Editing a nanobody against a gammaproteobacterial low-complexity protein

The target is a low-complexity protein from Gammaproteobacteria, or possibly one domain of it. Its site is a short hydrophobic strand near the C-terminus, together with the loops around it. Every structure and binding outcome here is computed, and none is measured.

Target sequence: MISVHDRKGLCTLLTLEVNTLQGADLRDRNLENANLVQFDLRDVDFRGANLIGADLRLSNLSGADLRGADISAADFAGANLEGAKTDGPLIPIMSII

Starting nanobody: QVQLVESGGGSVQAGGSLRLSCAASGRISSNYGMAWFRQAPGKERENVAVIDGGGGRTYYAESVKGRFTISRDNAKNTVYLQMNSLKPEDTAVYYCAAGRIIGSGYSAFLLVYYWGQGTQVTVSS

Folding the sequences together gives this model.
């Protein structure tokens, strides 16, 4: 069983009777301000989900479908987005340290 | 709402230089990156250069490295593309783009939300 809480720990946003969220269907779910830090979200279908303000730091979003999701103010620091589907181009950036 | 307006395009002979400007009409947050794309006739639109919100991180397509420089002036909400040593292959419509810088640790990406209308650059041999 996996539960997702908001980033302040005040609410449970969803609970699934699963051992992994990999490949889960989370279309149109309300995950506003969700704490998803370090979650395994490979191949999750987030189409149409509300991810406003979600904390996705260090998550594995490889192959996830974010088309139509609202990712306003979401934090993706350290997240793996390889192969993710998005509404616009994902363009790699090489940092100058 | 953000509107992007490009300027500075035109015709130039090979070996010449042009400087493109892109002014944003709305306030873009410091988390937004800016980019230049180009599309030659019969080809897909391709990324040319990207700059992050703080201006410290840049990316260049291999075909333009050493010849093109992206820069920005956050006080004026403007991004620039200095194009030197131009080649006929650089002929294209150049588009300004804006989006969010996302990811780190593995790689960083620009997710594009806004597009300009484009400005033509023509390089004759």
């Amino acid at each position: 069983m996996i539960s997702v809480h908001d980033r302040k720990g005040l609410c449970t946003l969803l609970t699934l009777e699963v051992n992994t969220l990999q490949g889960a269907d989370l279309r149109d779910r309300n995950l506003e301000n969700a704490n998803l830090v370090q979650f395994d979200l490979r191949d999750v279908d987030f189409r149409g989900a509300n991810l406003i303000g979600a904390d996705l730091r260090l998550s594995n979003l490889s192959g996830a479908d974010l088309r139509g999701a609202d990712i306003s103010a979401a934090d993706f620091a350290g997240a793996n987005l390889e192969g993710a589907k998005t509404d616009g181009p994902l363009i790699p950036i090489m940092s100058i340290i | 709402q953000v509107q992007l307006v490009e300027s500075g395009g035109g015709s130039v002979q090979a070996g010449g230089s042009l400087r493109l400007s892109c002014a944003a009409s709305g306030r873009i947050s410091s988390n937004y990156g800016m980019a230049w794309f180009r599309q030659a006739p019969g080809k897909e639109r391709e990324n040319v250069a990207v700059i992050d919100g703080g201006g410290g991180r840049t990316y260049y397509a291999e075909s333009v490295k050493g010849r093109f420089t992206i820069s920005r002036d956050n006080a004026k909400n403007t991004v620039y593309l200095q194009m030197n040593s131009l080649k006929p292959e650089d002929t294209a419509v150049y588009y300004c783009a804006a989006g969010r810088i996302i990811g780190s640790g593995y790689s960083a990406f620009l997710l594009v939300y806004y597009w300009g209308q484009g400005t033509q650059v023509t390089v004759s041999s």

Residues are numbered sequentially along each chain, with no antibody scheme. The target strand comprises Leu90, Ile91 and Pro92. The binder's CDR3 runs beside it, with Ala108, Leu110 and Val112 making backbone hydrogen bonds to target Ile93, Ile91 and Pro89, respectively. All edits are to the binder, and each variant is built on and compared with the best design so far, called the template.

The first edit is Leu110→Ile, at the residue whose backbone pairs with target Ile91. The variant is predicted to bind worse. It has no reliable pose, so its contacts are unknown, but branching closer to the backbone may disturb the pairing.

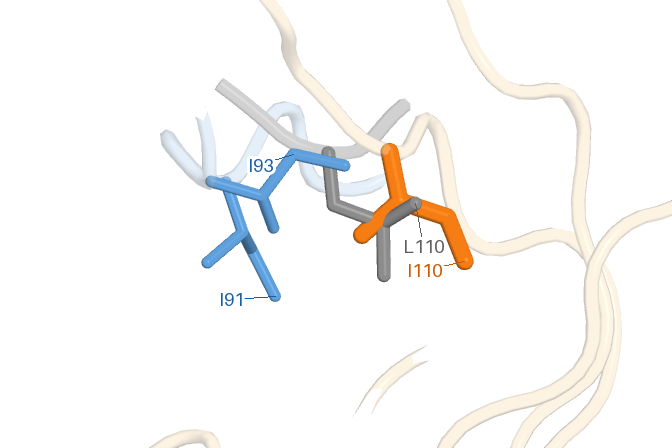
Leu110→Ile beside target Ile91 and Ile93, with the old side chain gray, the new one orange and target residues blue. In every panel, a dashed line is a polar contact in that particular model; a bond that most other predictions lack is treated as absent in the text.

Leu111→Trp enlarges a CDR3 side chain resting against target Thr86, Gly88 and Leu90. The computed verdict is an impaired binder. Its placement is uncertain, and the indole may be too bulky for this spot.

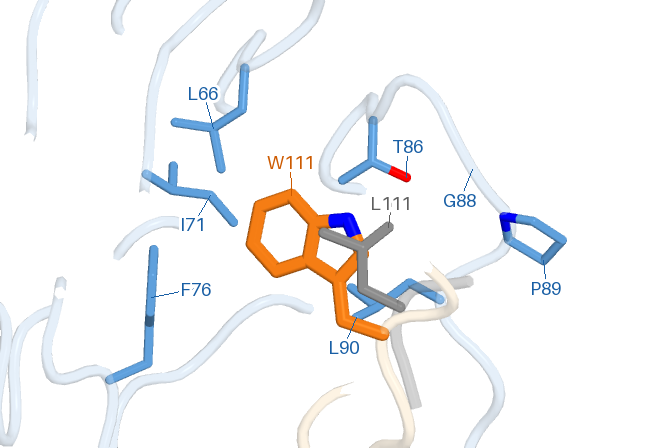
Leu111→Trp among target residues including Thr86, Gly88 and Leu90.

Ser104→His + Tyr106→Thr replaces a CDR3 serine hydrogen-bonded to the backbone of target Gly78 and a tyrosine with no consistent partner. Predicted binding is reduced. No dependable complex emerges; losing the serine's bond could matter, but either edit may be responsible.

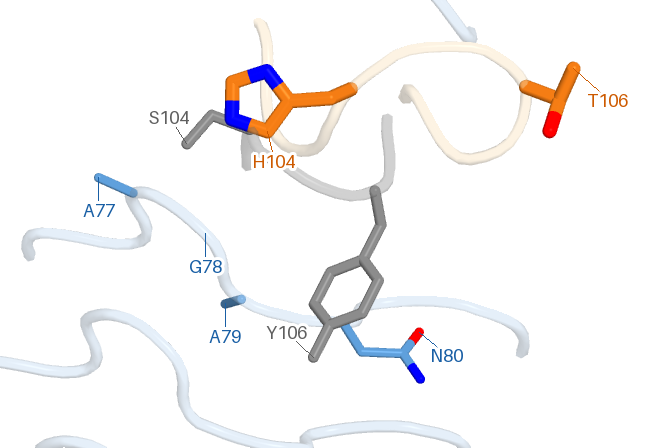
Ser104→His + Tyr106→Thr laid onto the template's pose, near target Ala77, Gly78, Ala79 and Asn80.

Gly105→Ile + Ala108→Ser alters a CDR3 glycine without lasting contacts and the alanine paired with target Ile93. The prediction is an impairment. The new contacts cannot be assigned, though isoleucine might restrict a bend that glycine allows.

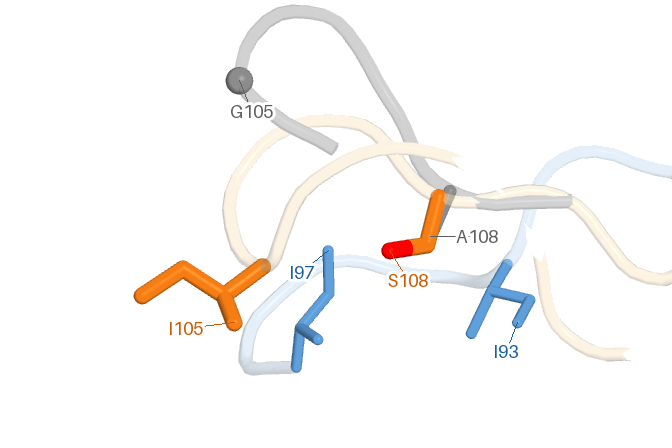
Gly105→Ile + Ala108→Ser with target Ile93 and Ile97.

Arg57→Leu + Ile101→Leu changes a CDR2 arginine that grazes target Ser95 and a CDR3 isoleucine lying against target Ile93. This variant is expected to bind more weakly than the template. It lacks a trustworthy pose, so contacts offer no explanation.

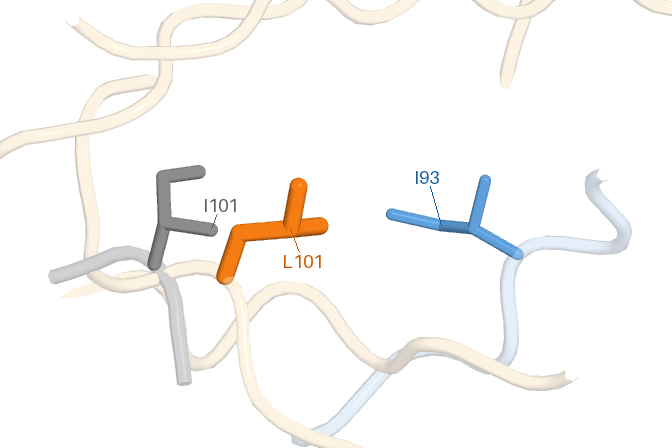
Ile101→Leu next to target Ile93.

Ser104→Ala + Val112→Leu edits the serine bonded to target Gly78 and the valine that both pairs with and leans on target Pro89. The variant binds worse in the prediction, with no settled placement. Either the missing hydroxyl or the longer side chain could be the cause.

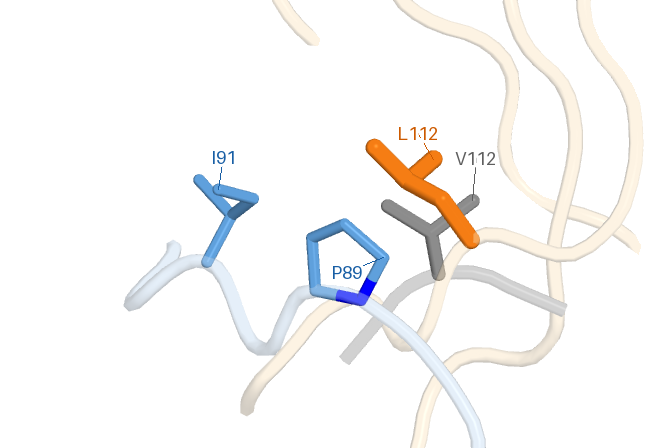
Val112→Leu with target Pro89 and Ile91.

Tyr106→Leu + Ala108→Ile + Leu111→His involves the unengaged tyrosine, the alanine paired with target Ile93, and the leucine against target Thr86, Gly88 and Leu90. The modelled verdict is a poorer binder, of uncertain pose. Polar histidine may suit leucine's niche badly, but its effect is not isolated.

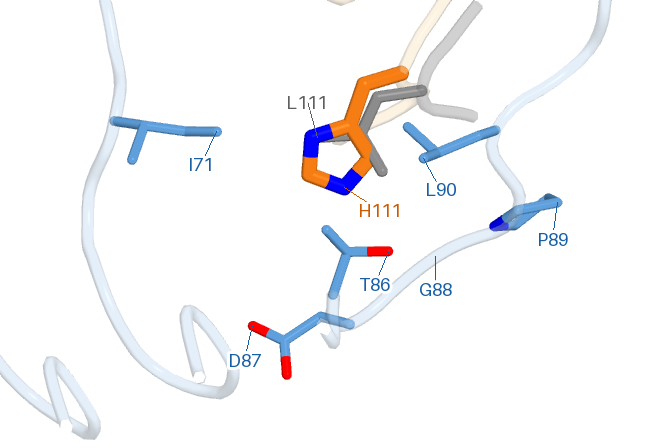
Leu111→His near target Thr86, Asp87, Gly88 and Leu90.

Arg57→Leu + Leu110→Ile combines two earlier edits, at residues that skim target Ser95 and pair with target Ile91. Computed binding is reduced, and the contacts are unresolved. Binder Ile110 alone is already unfavorable and may account for the result.

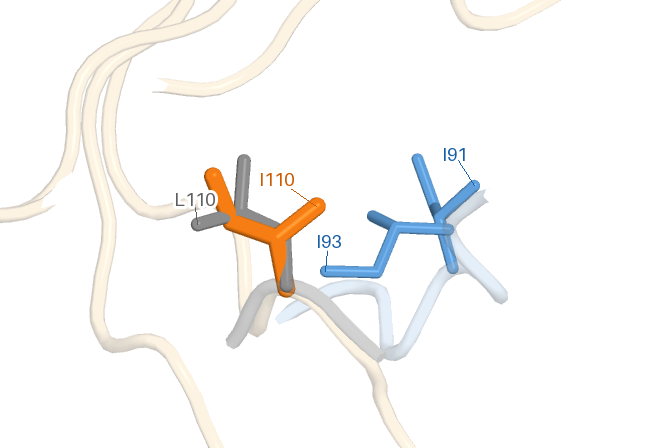
Leu110→Ile alongside target Ile91 and Ile93.

Tyr59→Trp + Ile102→Val enlarges a CDR2 ring resting on target Pro92 and shortens a CDR3 side chain nestled against target Phe76, Leu81 and Leu90. The prediction is an impairment, without a reliable pose. Valine may underfill the hydrophobic pocket, or tryptophan may crowd the strand. The starting design remains the template.

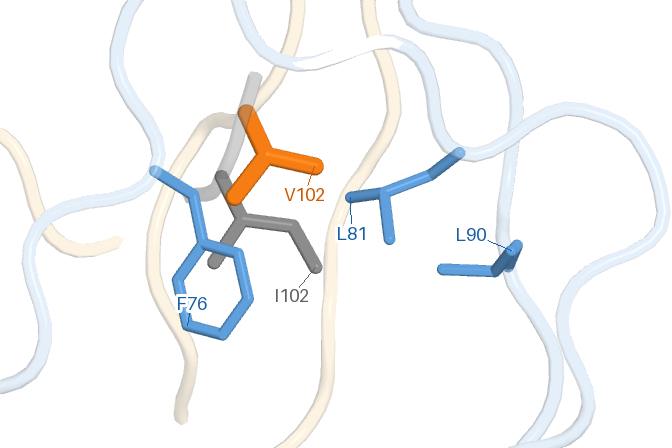
Ile102→Val with target Phe76, Leu81 and Leu90.

Ile28→Gly + Gly56→Asp + Phe109→Trp changes residues in CDR1 and CDR2 that have no regular partner, plus a CDR3 ring seated on target Leu81, Leu90, Ile91 and Pro92. The variant is predicted to be a stronger binder, and all three edits enter the template. Gly28 and Asp56 remain unengaged, while Trp109 keeps the ring's contacts and adds target Glu82. The larger indole plausibly covers this hydrophobic patch more fully.

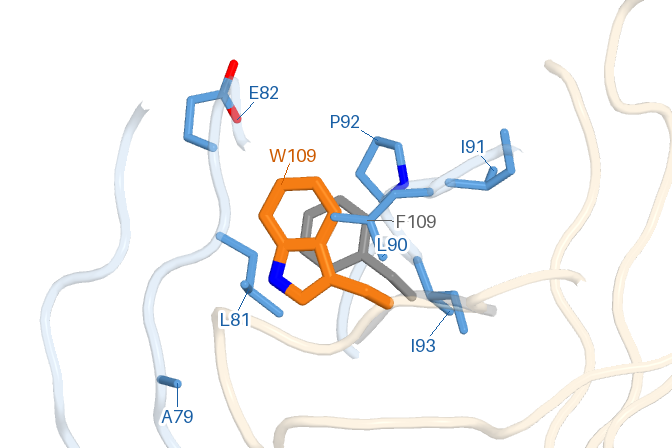
Phe109→Trp among target Leu81, Glu82, Leu90, Ile91 and Pro92.

Trp109→Phe reverses only the edit on that patch, keeping binder Gly28 and Asp56. The variant is predicted to bind worse than the template. It cannot be placed reliably, but the comparison isolates position 109 and supports tryptophan as a contributor to the preceding gain.

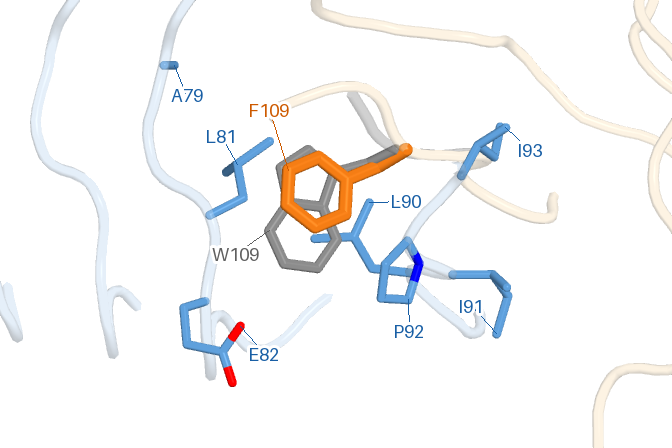
Trp109→Phe among target Leu81, Glu82, Leu90, Ile91 and Pro92.

Arg100→Val + Trp109→Tyr replaces a CDR3 arginine hydrogen-bonded to the backbone of target Ala74, along with the indole on the same hydrophobic patch. The computed verdict is an impaired binder, with unresolved contacts. Valine's side chain cannot donate that bond and tyrosine offers less surface than tryptophan, so either edit could contribute.

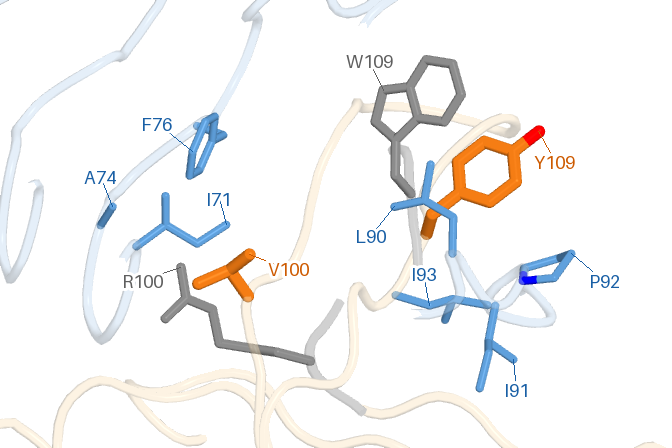
Arg100→Val + Trp109→Tyr with target residues including Ile71, Ala74, Leu90 and Pro92.

Ile102→Leu moves the branch point of a side chain that now touches target Phe76 and Leu81. Predicted binding is improved, and Leu102 joins the template. It keeps both contacts and also reaches target Ile71. Since the two side chains are the same size, shape is the likely reason.

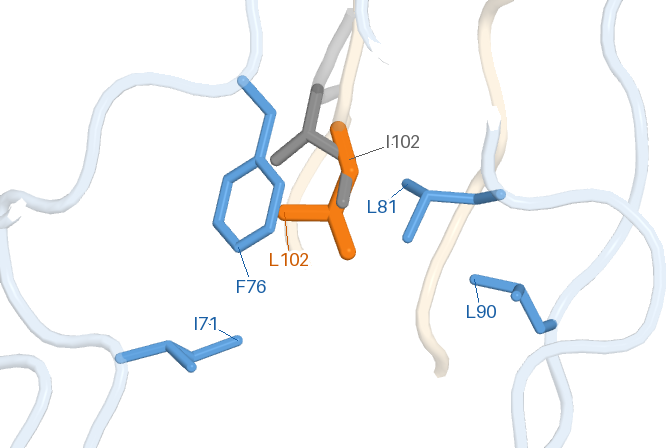
Ile102→Leu with target Ile71, Phe76, Leu81 and Leu90.

Gly103→Tyr adds a ring at a CDR3 position that brushes target Phe76, Ala77 and Gly78. The prediction is a large impairment, and no dependable pose emerges. There may be no room for a ring so near the target loop, or CDR3 may need glycine's backbone freedom here.

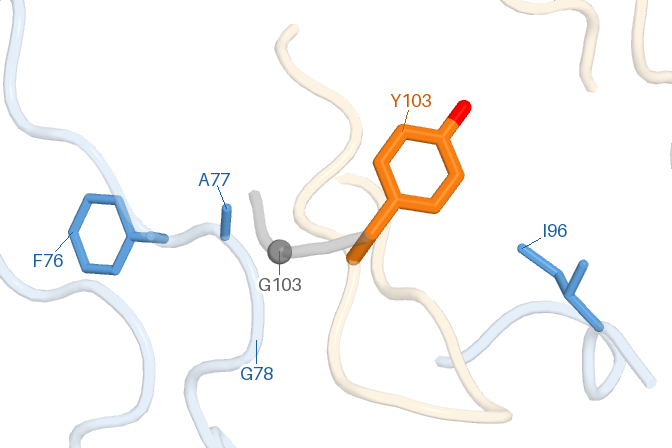
Gly103→Tyr near target Phe76, Ala77, Gly78 and Ile96.

Asn31→Ser + Tyr59→Glu edits a CDR1 residue with no lasting contact and the CDR2 tyrosine, which in this template only grazes target Ile93 and Met94. The variant is expected to bind more strongly, and both edits are carried forward. Ser31 stays unengaged, while Glu59 lies against target Ile93. Elsewhere, binder Val50 gains contact with target Ile91, and binder Leu110 loses contact with target Ile93. Removing the ring may let CDR2 settle closer, although neither edit is tested alone.

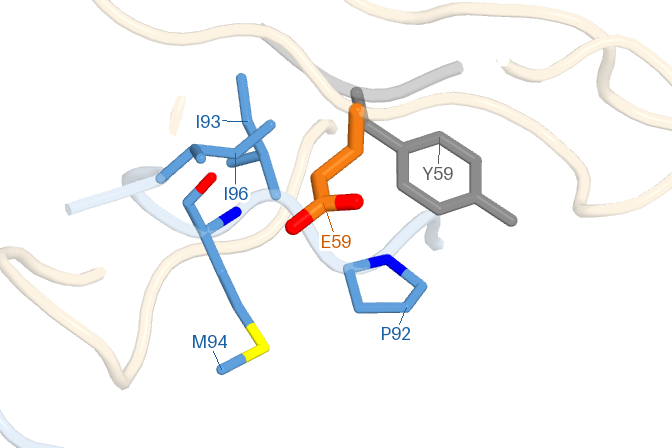
Tyr59→Glu beside target Pro92, Ile93, Met94 and Ile96.

Arg57→Thr + Tyr106→Asp + Trp109→Phe changes an arginine now resting on target Ile93, a tyrosine now against target Ile97, and the indole on target Asn80, Leu81, Leu90, Ile91 and Pro92. The variant binds worse in the prediction. Thr57 retains its partner, but Asp106 leaves target Ile97 and only skims target Met94 and Ile96, while Phe109 loses target Asn80. The smaller ring is unfavorable on its own in an earlier variant, and a carboxylate among nonpolar side chains may add to the cost.

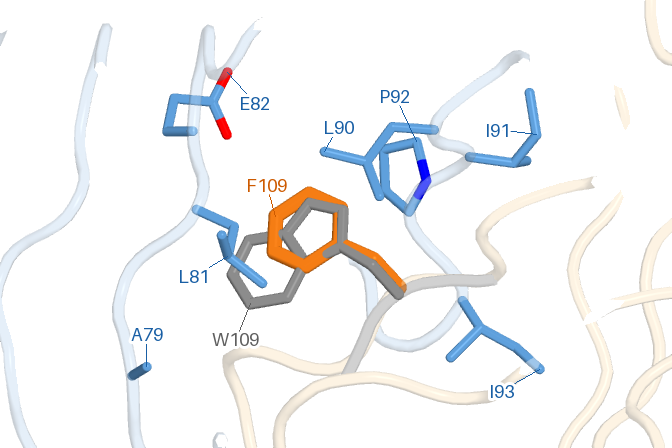
Trp109→Phe with target residues including Leu81, Leu90, Ile91 and Pro92.

Trp109→Lys puts a flexible, positively charged chain in place of the indole spanning target Asn80, Leu81 and the strand. The computed verdict is a severely impaired binder. Lys109 forms a salt bridge with target Glu82 and still touches target Leu81, Leu90 and Ile91, but loses Asn80 and Pro92. The charge pair apparently cannot make up for a broad aromatic surface.

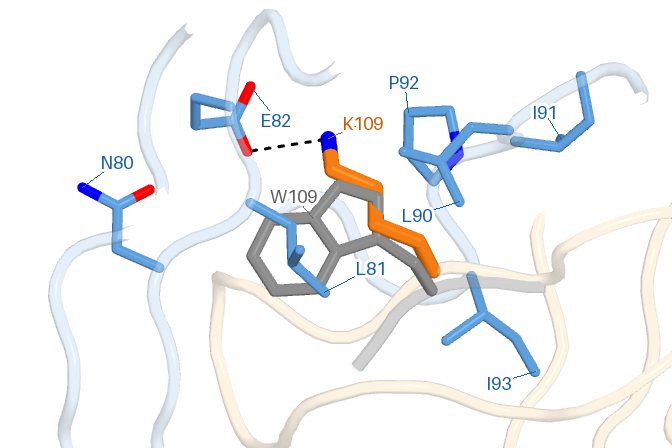
Trp109→Lys among target Asn80, Leu81, Glu82, Leu90, Ile91 and Pro92.

The best design carries Ile28→Gly + Asn31→Ser + Gly56→Asp + Tyr59→Glu + Ile102→Leu + Phe109→Trp. It is predicted to bind far better than the starting nanobody, and its interface is modelled with confidence.

Final nanobody: QVQLVESGGGSVQAGGSLRLSCAASGRGSSSYGMAWFRQAPGKERENVAVIDGGGDRTEYAESVKGRFTISRDNAKNTVYLQMNSLKPEDTAVYYCAAGRILGSGYSAWLLVYYWGQGTQVTVSS

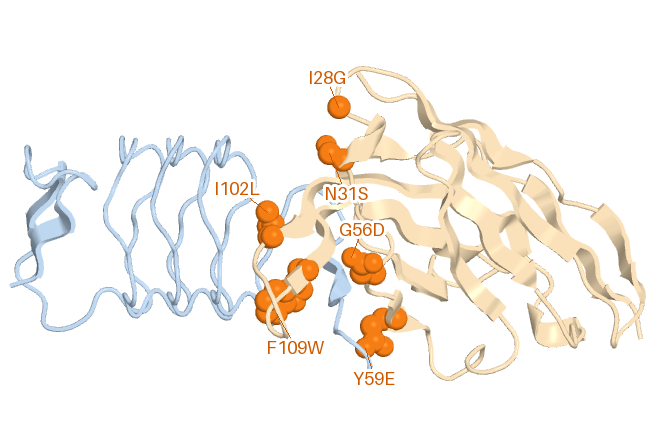
The final complex, with the target pale blue, the binder pale orange and the side chains that differ from the start as orange spheres.

Against this target, the predictions favor a CDR3 that pairs along the strand through binder Ala108, Leu110 and Val112 and covers the adjacent nonpolar surface with well-fitted side chains. That means tryptophan at 109 over target Leu81 and the strand, leucine at 102 against target Phe76 and Leu81, and leucine at 110 and 111. Around this core, binder Arg100 bonds to the backbone of target Ile71 and Ala74, binder Tyr106 meets target Ile97, and CDR2 and framework residues cover target Pro89, Ile91 and Ile93, though their separate contributions are untested. The predictions disfavor isoleucine at binder position 110, a bulky ring at 111 and a smaller ring at 109, and they weigh most heavily against tyrosine in place of Gly103 and lysine in place of Trp109.